# Side-chain swaps in a minibinder against a TTHB210-like protein

The target, a TTHB210-like domain-containing protein from Hyphomicrobiales: MNRQLAAASLLVILTASVVEAQTSPAPSGPPPRGFKRVSDLVKIPRFLPGLGALYVRPETLPVGPFLAYDRRGRRVSTIYMIPVEDIGNRKKFDLAGFAGRNDHVSIYFNEGHPGVEMPHYHVVIWHVNKAGEARVAK

The starting binder, 66 residues with three helices: SSFSFRTAFFMYFYLAPKNLTLEMLEQFFEEFLKENPDLSPEELKEYEEIFKEMVEEFEKRQKRKQ

The two are predicted to dock like this:
């Protein structure tokens, strides 16, 4: 009845919006078609502290993208692995973003590891804010 | 087998999140053990020795950054 006391309706809307918007910045659900769990391709745990549960389309190696999920199945980041040699050769990259939220990017050097054995940079597109990185810390 | 654990730990160690910490290495070991619940006492001890080696390598790398 009273429009200024639509505060109860506003509180309901704000509460629902806050809960859903704040708790779901990245889509939930299975990885897109063609992505395989990295732990099914190599013998590593299904969850990697600091990274999450990783999925990749094998034909896109070494670059990716690798999709990272938290323990609740929410996507937290998208990771590309860019060889140092390609940067030195001034190669251009057009890397796909994520249709959902893209909050910030971390870029750091890696000397190489199984699957991407040449020196490269991780380019990590985070779909959560900096505090949300903790969702894959443990 | 110890070869499988060594390979898995090597991959994780060098795949490394932006700021690898000792707590993350410890959690990785716990995750690996959880997925391999039927280890004999001898296998577990062997894996613990491999983990110790990798922690020592982590600590060496931390010193080089200083």
């Amino acid at each position: 009845m009273n429009r200024q006391l639509a505060a109860a309706s506003l509180l309901v809307i704000l509460t629902a919006s806050v809960v859903e918007a704040q708790t779901s910045p990245a889509p939930s659900g299975p990885p897109p078609r063609g992505f395989k769990r990295v732990s099914d391709l190599v013998k590593i745990p299904r969850f990697l502290p600091g990274l999450g549960a990783l999925y990749v389309r094998p034909e896109t190696l070494p670059v990716g993208p690798f999709l990272a999920y938290d323990r609740r199945g929410r996507r937290v980041s998208t990771i590309y692995m860019i060889p140092v040699e390609d940067i030195g050769n001034r190669k251009k990259f057009d890397l796909a973003g994520f249709a959902g939220r893209n909050d910030h990017v971390s870029i750091y050097f890696n000397e190489g590891h199984p699957g991407v054995e040449m020196p490269h940079y991780h380019v990590v597109i985070w779909h959560v804010n900096k505090a949300g990185e903790a969702r894959v810390a443990k | 087998s110890s070869f499988s654990f060594r390979t898995a730990f090597f991959m994780y160690f060098y795949l490394a999140p932006k700021n690898l910490t000792l707590e993350m290495l410890e959690q990785f070991f716990e995750e690996f053990l959880k997925e391999n619940p039927d280890l004999s006492p001898e296998e577990l001890k062997e894996y613990e020795e491999i983990f110790k080696e990798m922690v020592e390598e982590f600590e060496k790398r931390q010193k080089r950054k200083q």

The site centres on two target loops, Val42 to Leu51 and Glu111 to Gly115, beside strand residues such as Tyr108. The binder meets it with helices 1 and 2 and their connecting loop. All structures and outcomes here are computed predictions, with no laboratory measurement behind them.

## Design 1: Y12L+R61Y

The binder's Tyr12, in helix 1, rests against target Leu48 and Pro49 and hydrogen-bonds to the Pro49 backbone. Its Arg61, in helix 3, has no stable partner. The pair scores far below the start and is dropped. No reliable pose emerges, which suggests that leucine cannot replace the ring, though the swaps are not separated.

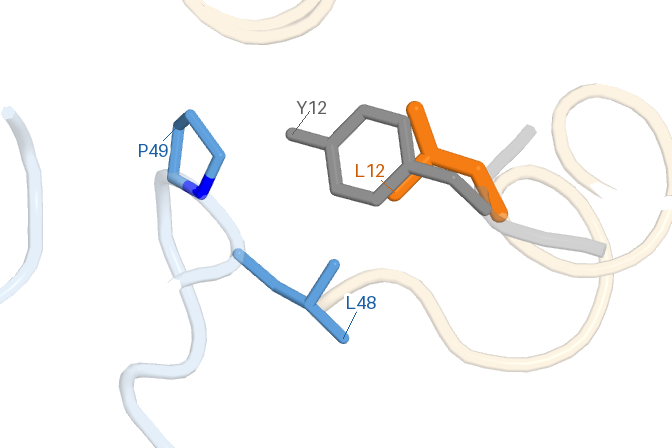
Y12L overlaid on the earlier pose near Leu48 and Pro49, with the old side chain gray, the new one orange and target residues blue. Each close-up shows one of several predicted models, with close polar atoms joined by dashes; the text follows the consensus of the predictions, so the two can differ.

## Design 2: L15M

Leu15, in binder helix 1, touches target Leu51. The swap is predicted to strengthen binding and becomes the running best. Methionine reaches target Phe66, probably because its longer, unbranched chain can thread toward the strands.

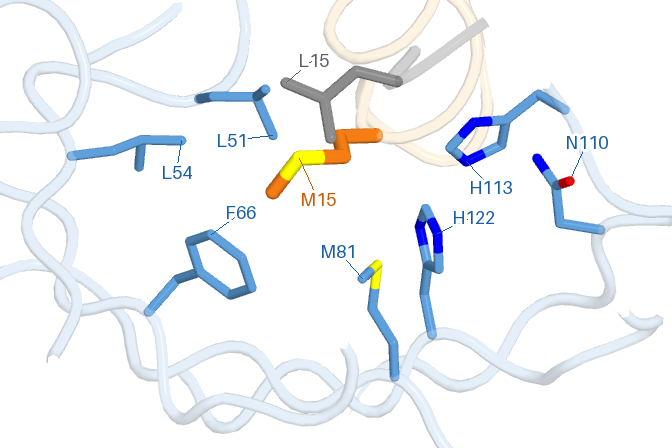
L15M among target Leu51, Leu54, Phe66 and Met81.

## Design 3: T7H+Y12M+E35Q

Binder Thr7 touches target Pro114, and the Tyr12 ring covers target Leu48, Pro49 and Leu51. Glu35, in helix 2, meets target Pro45 and hydrogen-bonds to the Arg46 backbone. The modelled interaction gets much weaker, leaving no dependable pose, and the swaps are discarded. The missing ring is again a suspect.

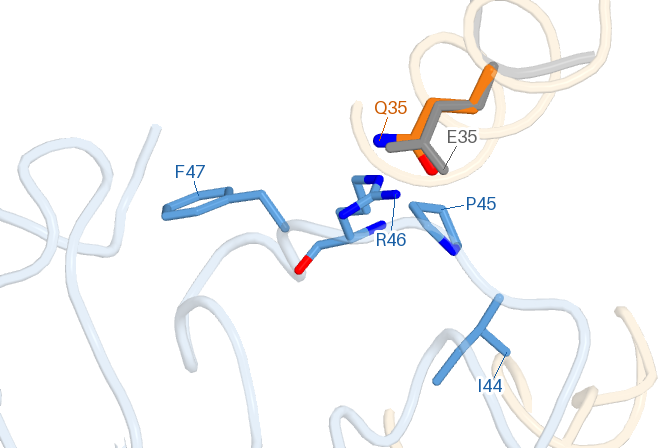
E35Q overlaid on the earlier pose, beside target Pro45 and Arg46.

## Design 4: F10S+M11F

In helix 1, Phe10 grazes target His113 and Pro114, while Met11 grazes target Val38, Val42 and His113. The pair scores above the running best and is kept. Phe11 settles against target Val38 and Ile44, and binder Glu35 gains a salt bridge to target Arg46. A rigid ring may fill this hydrophobic patch better, although the serine could also contribute.

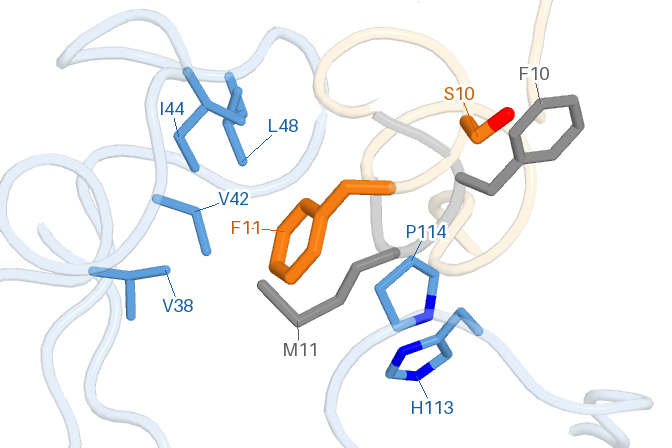
F10S+M11F with target Val38, Ile44, His113 and Pro114.

## Design 5: A8Y

Ala8, in helix 1, sits against target Ile44. Tyrosine is expected to reduce affinity sharply and is not kept. It touches target Lys43, Ile44 and Pro45, but binder Phe32 loses Pro45 and Met15 loses target Leu54 and Asn110. The bulk seems to disturb a close fit.

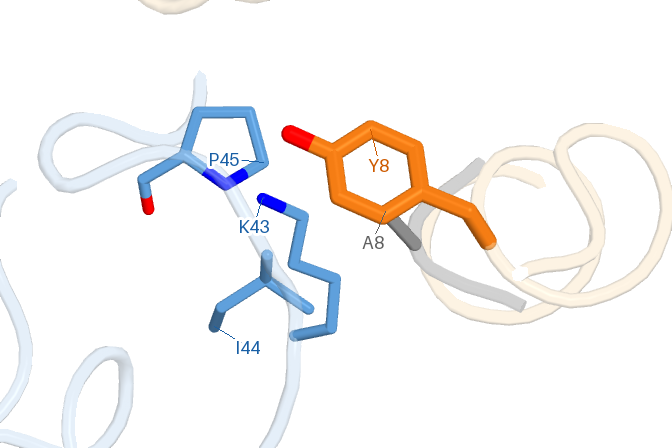
A8Y beside target Lys43, Ile44 and Pro45.

## Design 6: F32Y

Phe32, in helix 2, lies on target Pro45. The modelled interaction gets stronger, and tyrosine is carried forward. Its partner is unchanged, so the contacts do not explain the gain.

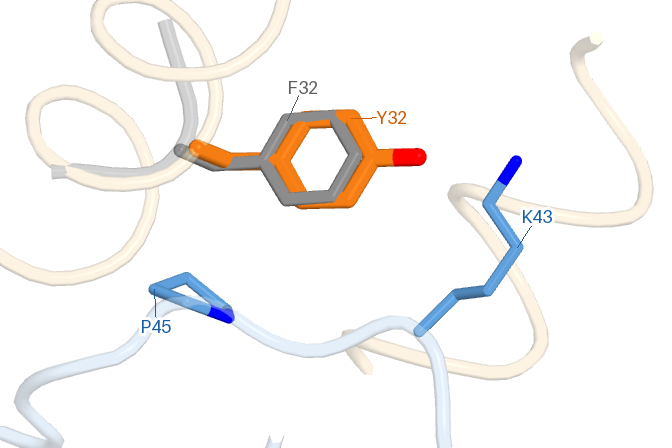
F32Y near target Lys43 and Pro45.

## Design 7: E31T

Glu31, in helix 2, touches target Pro45 and forms a salt bridge with target Arg71. The swap is predicted to weaken binding, so glutamate stays. Threonine keeps the proline contact but loses the charge pair, the likely cost.

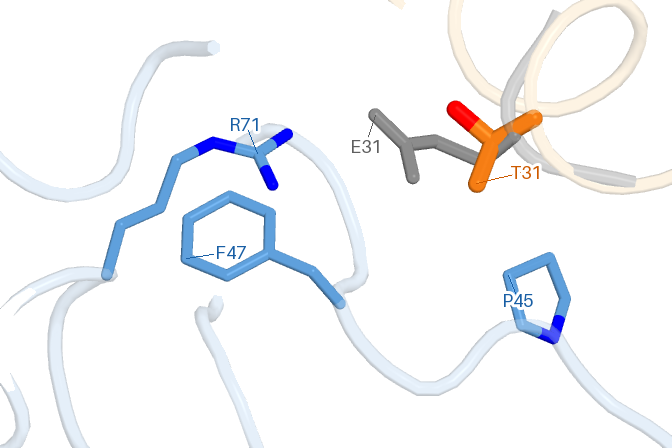
E31T with target Pro45, Phe47 and Arg71.

## Design 8: F3W+S10Q+Q27G

Phe3, in the binder's N-terminal loop, has no lasting contact. Ser10 brushes target Pro114, and Gln27 in helix 2 touches target Pro49. Together the swaps are expected to enhance affinity, and all three enter the running best. Trp3 spans target Val42, Ile44 and Pro114, Gln10 leans on Pro114, and Gly27 hardly reaches Pro49. The broad indole may help by bridging both target loops, but its share is not isolated.

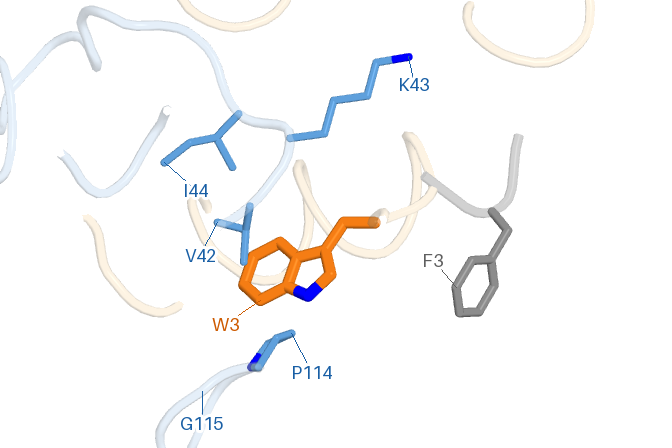
F3W with the old binder overlaid on the new pose, near target Val42, Ile44 and Pro114.

## Design 9: S4T+Y14G+K65E

Binder Tyr14 touches target His113 and makes a backbone hydrogen bond to Asn110; the binder's Ser4 and Lys65 have no regular partners. The design scores about level and is not adopted. Gly14 keeps the bond and adds one to target His122, and Thr4 meets target Lys43, while Trp3 loses its contacts. Gains and losses may cancel.

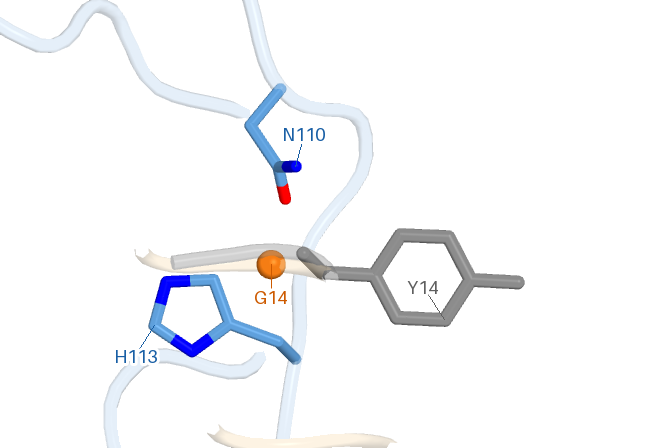
Y14G with the old binder overlaid on the new pose, near target Asn110 and His113.

## Design 10: Y12F

Binder Tyr12 contacts target Leu48, Pro49 and Leu51, with a hydrogen bond to the Pro49 backbone. Predicted binding is essentially unchanged, and tyrosine stays. Phenylalanine retains Leu48 and Pro49 without the bond, implying that the ring matters more than the hydroxyl.

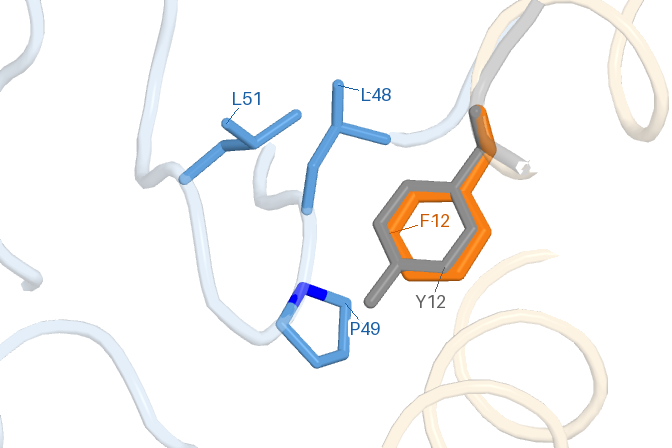
Y12F against target Leu48, Pro49 and Leu51.

## Design 11: Y32R

Binder Tyr32 rests on target Pro45. Arginine scores far below it and is rejected. It still touches Pro45 and bonds to the target's Lys43 backbone, but binder Trp3, Gln10 and Tyr12 each lose a contact. A flat aromatic face probably suits proline better than a flexible, charged chain.

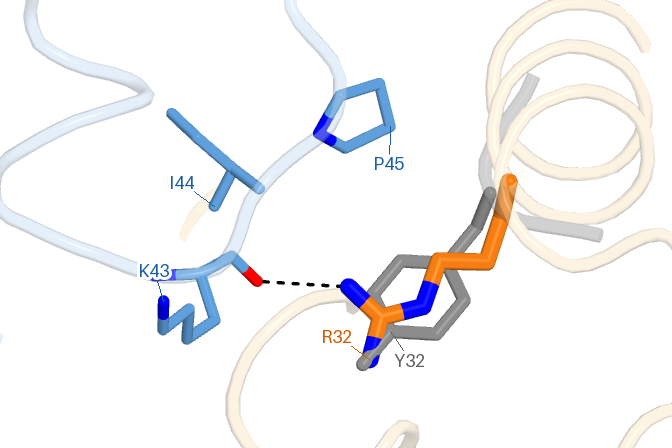
Y32R beside target Lys43, Ile44 and Pro45.

## Design 12: M15V

Binder Met15 now nestles among target Leu54, Phe66, Met81, His113 and His122. Valine is expected to reduce affinity, and methionine remains. Of those partners valine keeps only His113, while adding a backbone bond to target Asn110. It appears too short for the pocket.

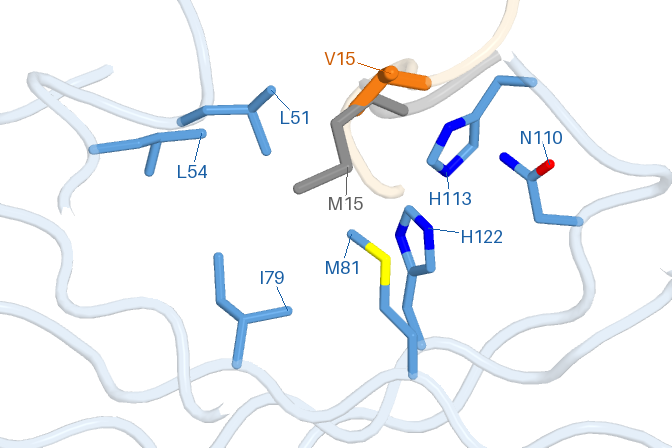
M15V among target Leu54, Met81, His113 and His122.

## Design 13: Q10L+A16F+N36D

Binder Gln10 touches target Pro114. In the binder's loops, Ala16 skims target Leu51 and Tyr108, and Asn36 hydrogen-bonds to target Lys43. The modelled interaction gets much weaker, and the set is dropped. Leu10 and Asp36 disengage, as does Trp3, while Phe16 only brushes target Tyr108 and Asn110. These losses plausibly add up, with no single swap to blame.

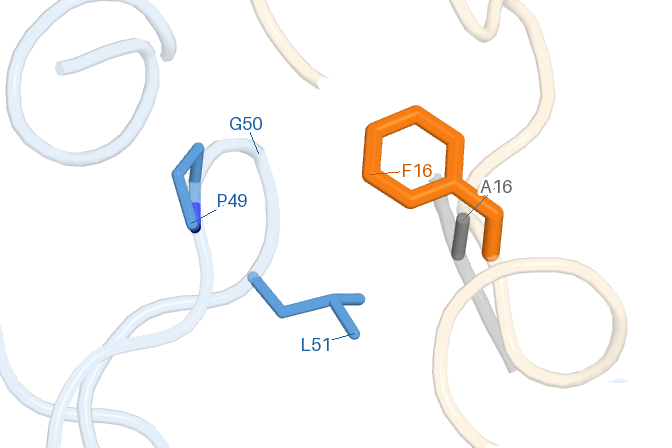
A16F near target Pro49, Gly50 and Leu51.

## Design 14: R61K

In the running best, binder Arg61 forms a salt bridge with target Glu111. Lysine scores about the same and is not taken up. It holds no stable contact, so this bridge seems dispensable.

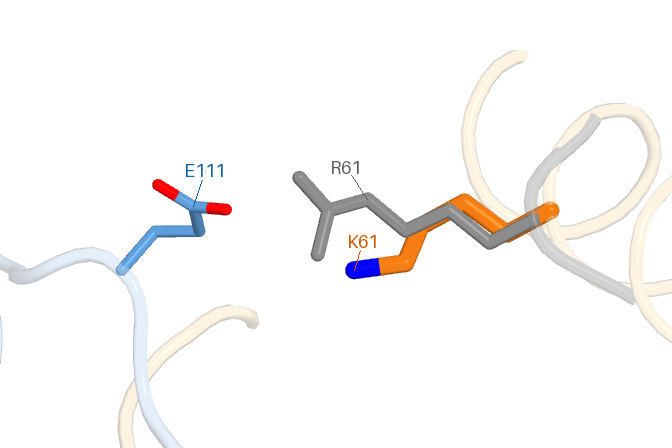
R61K with target Glu111.

## Design 15: Y12A+F28L+E35Q

Binder Tyr12, Phe28 and Glu35 line the target loop from Pro45 to Leu51, with Phe28 on Pro45 and Leu48. The swaps are predicted to weaken binding greatly and are discarded. The binder can no longer be placed with confidence, perhaps because two rings leave the same surface at once.

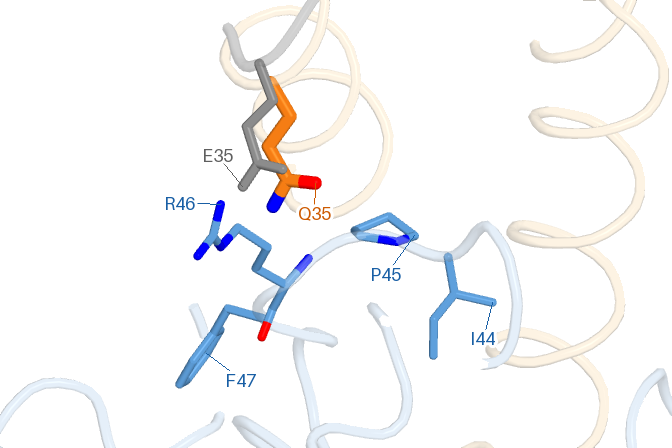
E35Q near target Pro45, Arg46 and Phe47.

## Design 16: P17H

Pro17, in the loop after helix 1, fits against target Gly50 and Leu51. Histidine scores far below the running best, so proline stays. His17 turns to target Tyr108 instead, and Trp3 loses its hold. Proline's compact, rigid ring may set the loop's position.

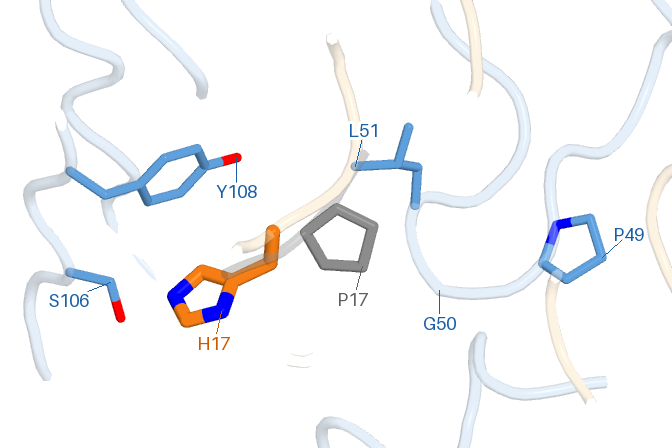
P17H with target Gly50, Leu51 and Tyr108.

## Design 17: Y32F

This swap removes the hydroxyl from binder Tyr32, which lies on target Pro45. The modelled interaction gets weaker, in agreement with design 6, and tyrosine is retained. Phenylalanine keeps Pro45 while Trp3 disengages, but how the hydroxyl helps remains unclear.

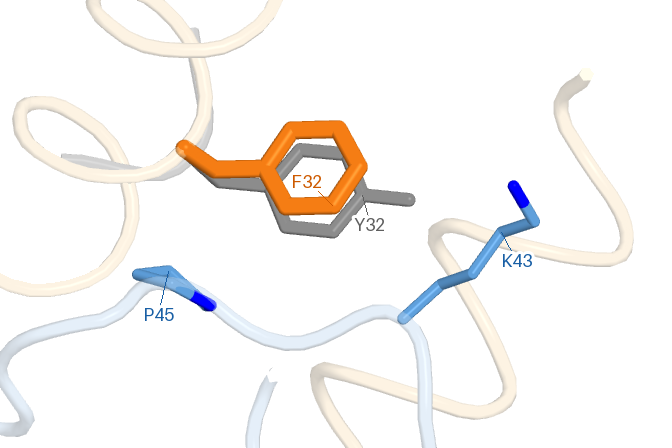
Y32F near target Lys43 and Pro45.

## Design 18: E31W

Binder Glu31 pairs with target Arg71 and touches Pro45. Tryptophan is expected to reduce affinity greatly and is rejected. It spreads over target Lys43, Ile44 and Pro45, but the salt bridge goes, and binder Met15, Lys18 and Met24 each lose a contact. Bulk probably compounds the loss of charge.

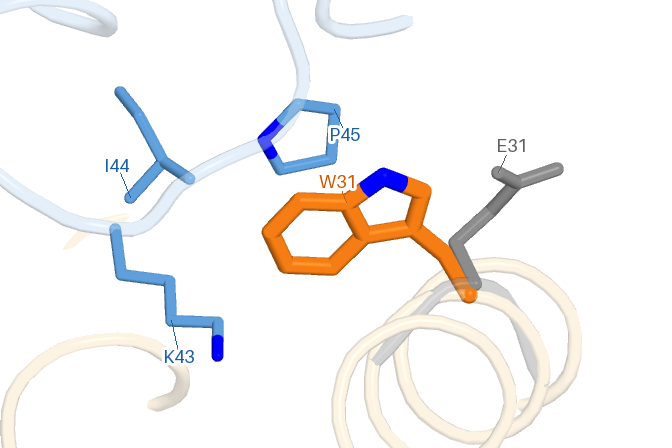
E31W with the old binder overlaid on the new pose, near target Lys43, Ile44 and Pro45.

## Design 19: A8Q

Binder Ala8 now only grazes target Lys43 and Ile44. Glutamine scores below it and is not kept. It presses on both residues and bonds to the Lys43 backbone, but binder Asn36 loses its own bond to Lys43. As with tyrosine here, a larger side chain seems to gain contacts at its neighbours' expense.

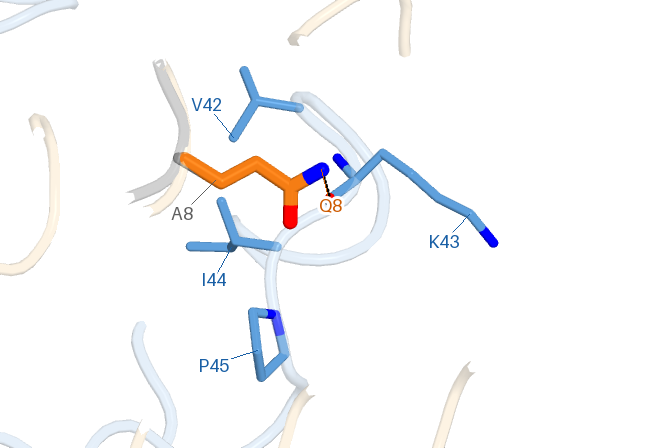
A8Q beside target Lys43 and Ile44.

## What this target wants from a binder

The overall best is design 8, which carries F3W+F10Q+M11F+L15M+Q27G+F32Y and scores far above the start: SSWSFRTAFQFYFYMAPKNLTLEMLEGFFEEYLKENPDLSPEELKEYEEIFKEMVEEFEKRQKRKQ

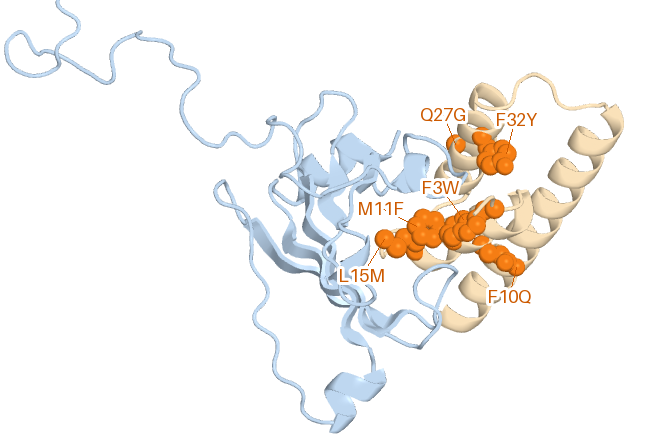
The final complex, with the target pale blue, the binder pale orange and side chains that differ from the start as orange spheres.

The predictions favor aromatic rings along the target's Ile44 to Leu51 stretch: tyrosine or phenylalanine at binder position 12, and tyrosine at 32. They also favor a long, flexible methionine at 15 for the pocket around target Phe66, proline at 17, and glutamate at 31 opposite target Arg71. Binder Trp3 and Phe11 link the two target loops, while Phe28 and Glu35 help cover target Pro45, although none of these four is tested alone.

The binder's Arg61 salt bridge and Tyr14 side chain appear less important. The changes to avoid, on these predictions, are enlarging Ala8, shortening Met15, replacing Pro17, removing the charge at 31, and giving up the ring at 12 or 32.